# Shaping a Nanobody Against a Clostridial DUF503 Protein

A phenylalanine juts from a strand of the target, a DUF503 domain-containing protein from a Clostridia bacterium. Around it, strands and a helix present a mix of hydrophobic and acidic side chains.

Target sequence: MNSLRPGEKKKNMLVGTCFLTLYIHSSISLKDKRRVVQGLCHRLRKRFPVCVAEIDYQEYWQKAGLGVAYLSNESSQIYRVLQQVVNYVDCSADVEIVDFFIEIL

Starting nanobody: QVQLQESGGGLVQAGGSLRLSCTTSGFTSGITRLSWFRQAPGEEREFVGRIRISDGSTRYADSVKGRFTISRDNAKNTFYLQMNSLKTEDTAVYYCAALRLTPSGSYWGQGTQVTVSS

A model of the two together, with the target as the first chain:
Amino acid sequence: MNSLRPGEKKKNMLVGTCFLTLYIHSSISLKDKRRVVQGLCHRLRKRFPVCVAEIDYQEYWQKAGLGVAYLSNESSQIYRVLQQVVNYVDCSADVEIVDFFIEIL
Amino acid sequence: QVQLQESGGGLVQAGGSLRLSCTTSGFTSGITRLSWFRQAPGEEREFVGRIRISDGSTRYADSVKGRFTISRDNAKNTFYLQMNSLKTEDTAVYYCAALRLTPSGSYWGQGTQVTVSS
């Protein structure tokens, strides 16, 4: 294993992110929205090797910004995993995807 | 790569009807849904409804449910938003949007203005 100097990056360490903007049509309060979003995050962590959190629109009753991250040494695997996450969320009955964006940092 | 163009907007009296069209062109393989959104001046973009490509199922925001209907033509390159029982609060720029999972992307039209007068 090679030591890294300060400021030096490991060459094959890639982080992919997916930001999802979600509409929660059944929600009538912040409490309802948070319950739906927390349940979704729990299911995502269970099914996929990802980090996930609500990162925007926390004050909205029917809108949520969900951030998902995955670390890999191959960009193709990052896209594969994050696209599987998006597909899983797309099939969920309790949210609608308004928009999403996948990026490798 | 995917091009979307809305048409059919205009001025209509409250209680009236209007049909918007969204024509798709370019590389459309892998599109999973076609959605309609709207935005009134000074407000955030609001979800209106969507049609899922795989099974044709639709879903609508509560504010338009029962009044608006999304459909698709037989050639499968044009989607419609039929708007009935229009209210002044429906006044907005209406956008169609397409989501593709592989390769990932979202695609938006330029919008068409709908104005509902009392």

That phenylalanine is target Phe100, with both chains numbered sequentially rather than by an antibody scheme. Every structure and every shift in binding here is computed, not measured.

## R100S and S106V

Q: What happens when the binder's CDR3 takes R100S and S106V?

A: The design is predicted to bind far more tightly and becomes the working design. Binder Ser106 hydrogen-bonds to target Asp99, whereas valine lies against Val98, Asp99 and Phe100. Binder residue 100 only grazes the target either way. Valine's packing is a plausible cause, though this pair cannot establish it.

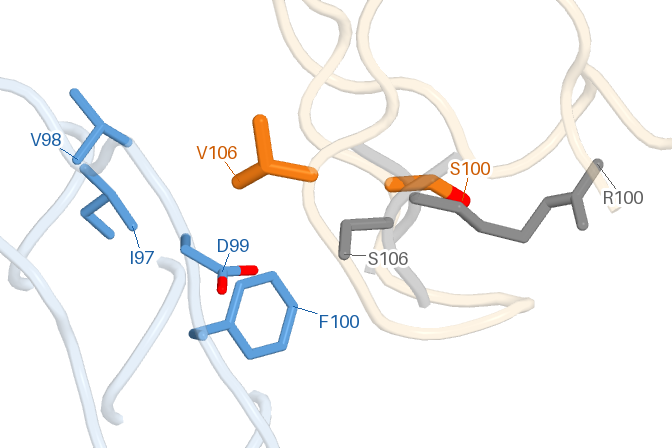
S106V and R100S beside target Ile97 to Phe100, with old side chains gray, new ones orange and target residues blue. In every panel, a dashed line is a polar contact in that particular model; some don't hold up in repeat predictions, and the text doesn't count them.

## R33K and V106S

Q: How does R33K in CDR1 fare alongside V106S?

A: The pair underperforms in silico. Binder Lys33 forms salt bridges with target Asp90 and Glu96 but lacks arginine's hydrogen bond to the Ile97 backbone. Serine gives up packing against target Val98 and Phe100. Either loss could matter.

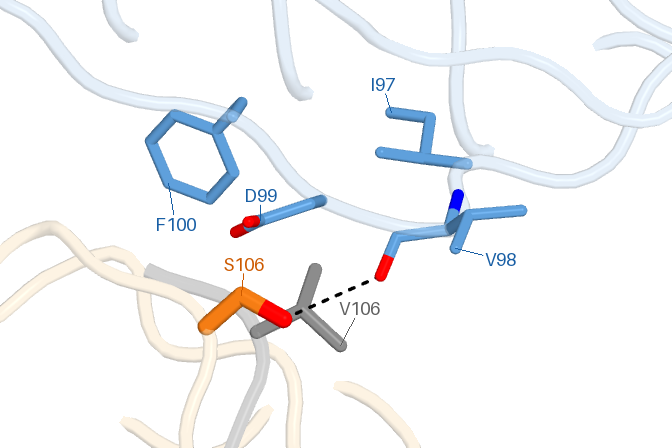
V106S beside target Val98, Asp99 and Phe100.

## R59Y and G105N

Q: What about R59Y in CDR2 with G105N in CDR3?

A: Together they are predicted to be severely damaging. Tyrosine still touches target His25 but loses arginine's hydrogen bonds to His25 and the Ala93 backbone, and its salt bridge to Glu96. Binder Asn105 hardly reaches the target, although replacing glycine could strain the loop.

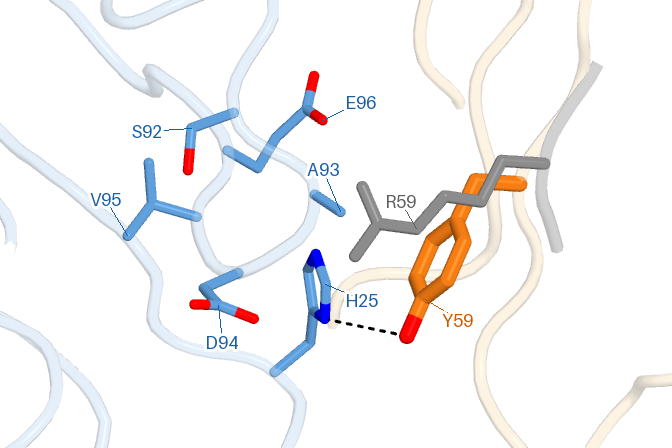
R59Y near target His25, Ala93 and Glu96.

## S104I

Q: What does S104I do in CDR3?

A: Predicted binding becomes much weaker. Serine only brushes target Phe100 and Ile102, while isoleucine rests against Gln83 and Phe100. Elsewhere, binder Phe37 leaves target Tyr23. These contacts do not readily explain so large a drop.

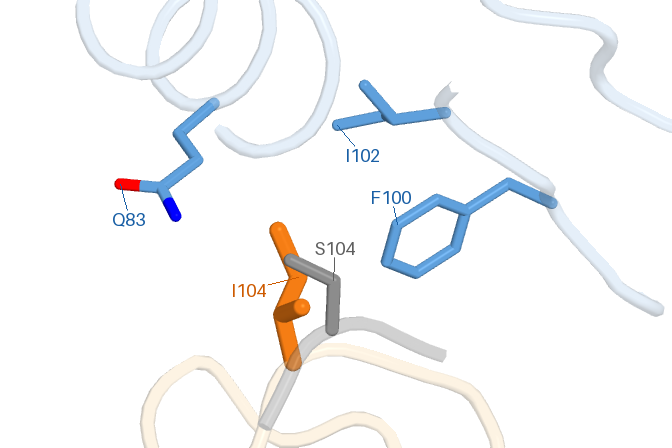
S104I among target Gln83, Phe100 and Ile102.

## L99Y

Q: How does CDR3 respond to L99Y?

A: The change is predicted to be highly damaging. Binder Leu99 sits between the target's helix and strand, touching Val86, Asp90, Ile97 and Phe100. Tyrosine instead lies along Ile97 and Val98 and hydrogen-bonds to their backbone, suggesting that its ring does not fit leucine's space.

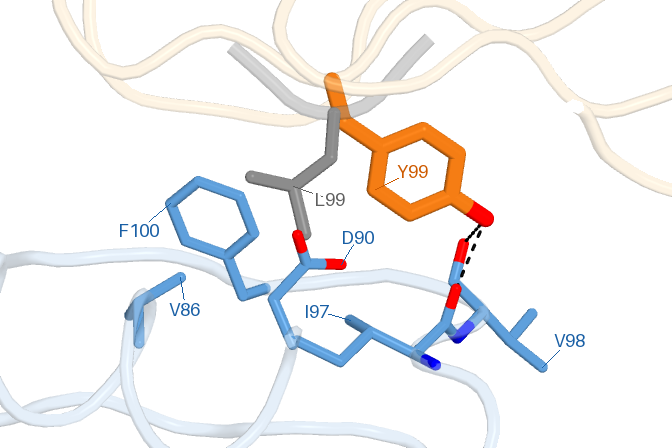
L99Y among target Val86, Asp90, Ile97, Val98 and Phe100.

## R52F

Q: What follows from R52F in CDR2?

A: It is predicted to be advantageous and joins the working design. Phenylalanine keeps contact with target Cys91 but gives up arginine's salt bridge and hydrogen bond to Asp90. Binder Ser35 gains a hydrogen bond to target Glu96, and binder Arg50 reaches the target backbone at Ser92 and Val95. Removing one charge from an arginine cluster may let its neighbors settle.

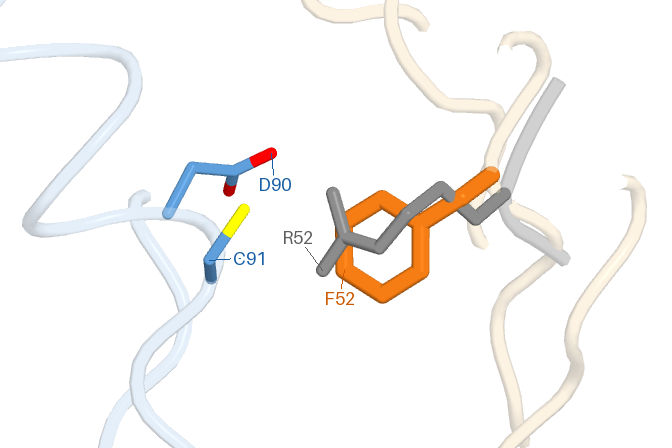
R52F beside target Asp90 and Cys91.

## L99F and G105K

Q: Suppose CDR3 receives L99F and G105K: what then?

A: The design underperforms badly in silico, and no reliable bound arrangement emerges. Leucine's fit between the target's helix and strand may be lost, or glycine's flexibility, or both.

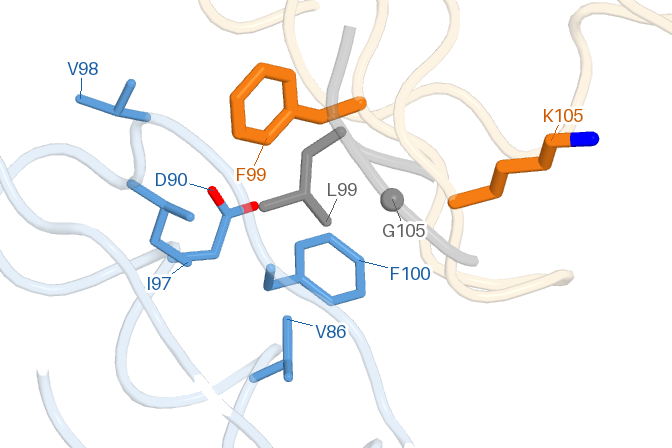
L99F and G105K with target Val86, Asp90, Ile97 and Phe100.

## V106S

Q: What does V106S do by itself?

A: The design is predicted to bind far more weakly. Valine covers the target strand from Ile97 to Phe100, whereas serine touches Asp99 and hydrogen-bonds to the Val98 backbone. This isolates the value of binder Val106: a hydrogen bond apparently cannot replace its nonpolar coverage.

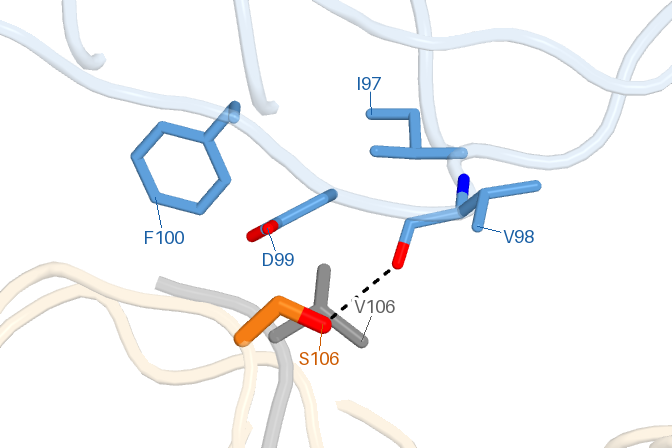
V106S against target Ile97 to Phe100.

## T32N

Q: How does T32N in CDR1 compare?

A: It is predicted to be tolerated, with essentially no difference, so the working design keeps threonine. Threonine skims target Asn87 and Asp90, while asparagine hydrogen-bonds to Asn87. Such a bond may merely replace one to water.

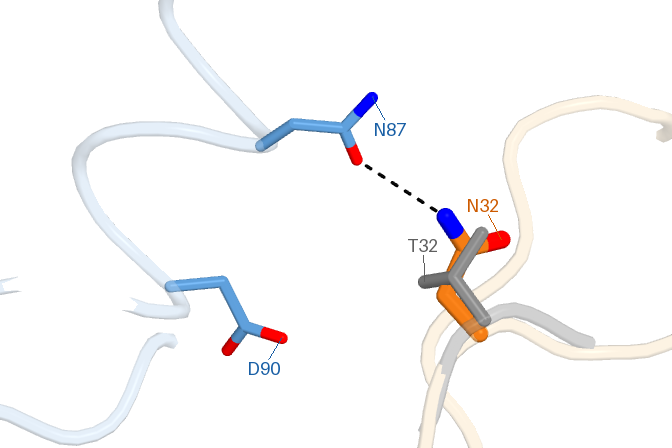
T32N near target Asn87 and Asp90.

## L99Y and S104K

Q: What if L99Y comes with S104K?

A: The combination is predicted to be very damaging. The complex is too uncertain to show what replaces leucine's packing or serine's contact with target Phe100. Since L99Y alone does poorly, lysine cannot be judged here.

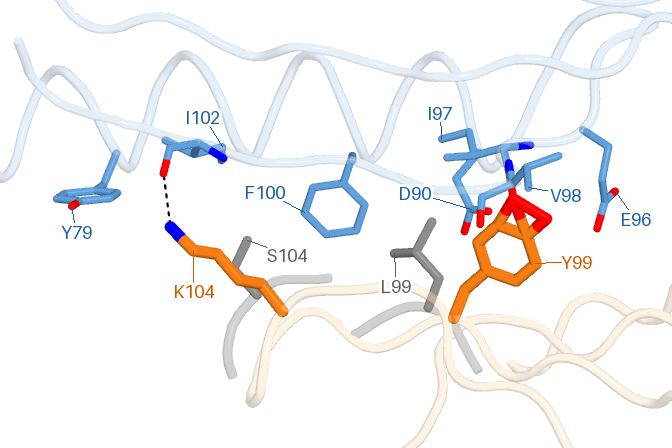
L99Y and S104K with target Tyr79, Asp90, Ile97 and Phe100.

## G105H

Q: What is the effect of G105H alone?

A: It underperforms the working design in silico. Both residues scarcely touch target Phe100, yet binder Arg33, Ser35 and Phe37 lose contacts with target Glu96, despite gains elsewhere. The effect looks indirect, perhaps arising from a shift in loop shape.

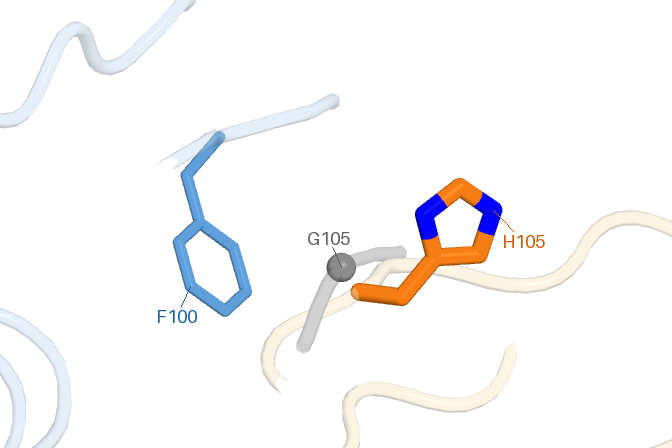
G105H near target Phe100.

## R59Y and S100R

Q: How do R59Y and S100R behave together?

A: Weaker binding is predicted. Tyrosine keeps arginine's contact with target Ala93, bonds to its backbone and reaches His25, while binder residue 100 stays peripheral. Binder Leu101 and Val106 lose packing on target Gln83 and Ile97, respectively, which may outweigh those gains.

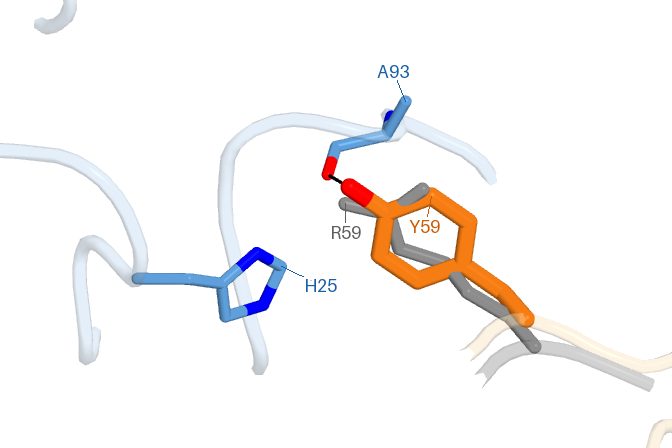
R59Y beside target His25 and Ala93.

## S100E and S104N

Q: Where do S100E and S104N take the design?

A: They are predicted to be damaging. Asparagine keeps contact with target Phe100 and adds a hydrogen bond to Gln83, while glutamate makes little contact, so the local contacts offer no explanation. Extra negative charge may be unwelcome near this acidic surface.

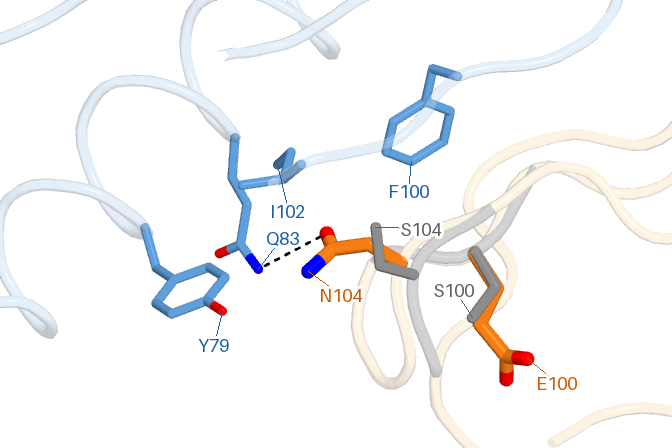
S104N and S100E near target Tyr79, Gln83 and Phe100.

## L99A and L101W

Q: What results from L99A with L101W in CDR3?

A: The design greatly underperforms in silico and has no dependable placement on the target. Alanine probably leaves leucine's space unfilled, and tryptophan may crowd the helix where binder Leu101 meets target Gln83.

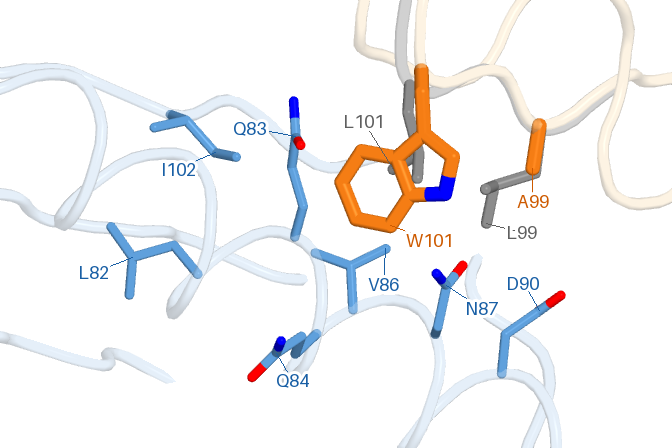
L101W and L99A, laid onto the earlier design's pose, near target Gln83, Val86, Asn87 and Asp90.

## R50H and S104R

Q: What about R50H in CDR2 with S104R in CDR3?

A: This pair outperforms the working design in silico, and both changes are kept. Histidine packs against and hydrogen-bonds to target Glu96, replacing arginine's salt bridge there and its backbone bonds nearby. Binder Arg104 extends serine's contact with target Phe100 to Tyr79 and Gln83, hydrogen-bonding to the latter. A long chain with a polar tip seems suited to that patch, but either change could supply the gain.

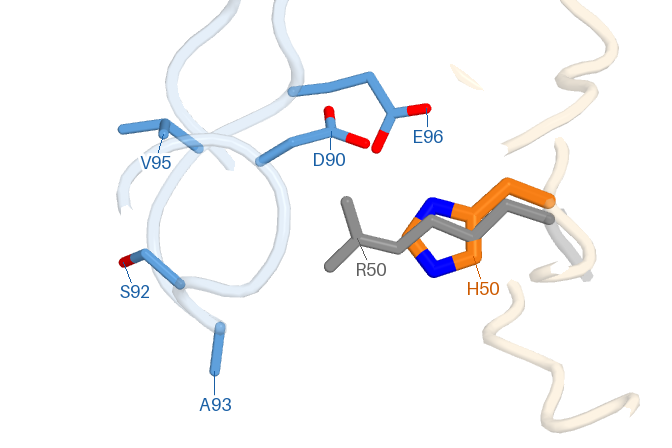
R50H near target Asp90, Ser92, Val95 and Glu96.

## G105I

Q: How does G105I fare in CDR3?

A: It is predicted to be strongly damaging, leaving no trustworthy model of the complex. Glycine has only glancing contact with target Phe100, so the likelier problem is that a branched side chain distorts the loop.

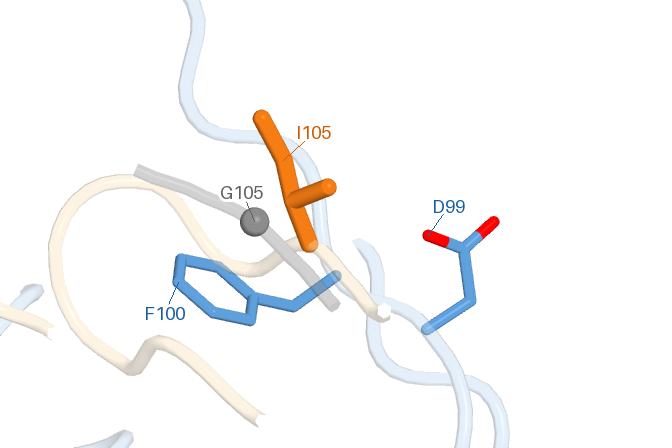
G105I, laid onto the earlier design's pose, near target Asp99 and Phe100.

## The resulting nanobody

The best design carries R50H, R52F, R100S, S104R and S106V. It is predicted to bind far more tightly than the start, through a confidently modelled interface.

Final sequence: QVQLQESGGGLVQAGGSLRLSCTTSGFTSGITRLSWFRQAPGEEREFVGHIFISDGSTRYADSVKGRFTISRDNAKNTFYLQMNSLKTEDTAVYYCAALSLTPRGVYWGQGTQVTVSS

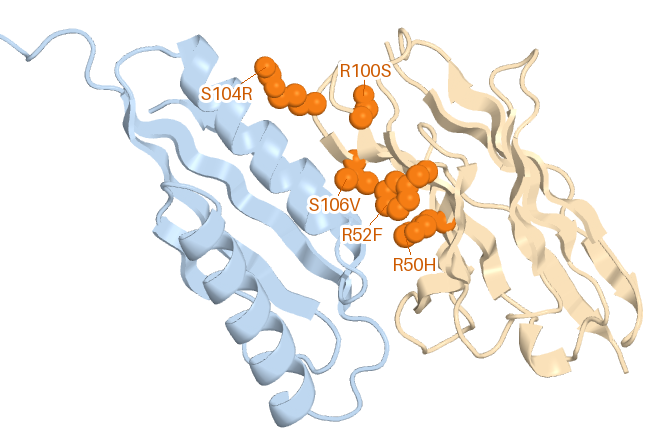
The whole complex, with the target pale blue, the binder pale orange and the changed side chains as orange spheres.

## What this target wants

The predictions favor aliphatic packing around target Ile97 and Phe100, with binder Leu99 between helix and strand and binder Val106 along the strand. The binder's framework aromatics Phe37, Phe47 and Trp108 extend that coverage over target Tyr23, His25 and Val98.

They also favor polar partners for the target's acids: binder Arg33 pairs with target Asp90 and Glu96, while binder Ser35 and His50 hydrogen-bond to the latter. At the edges, binder Phe52 covers target Cys91, binder Arg59 meets target His25 and Ala93, and binder Arg104 reaches target Tyr79 and Gln83. His50 and Arg104 are supported only as a pair.

In the binder, the predictions argue against tyrosine at 99, isoleucine at 104, serine at 106 and replacing Gly105. At 99 and 106, they prefer well-fitted nonpolar side chains to added hydrogen bonds.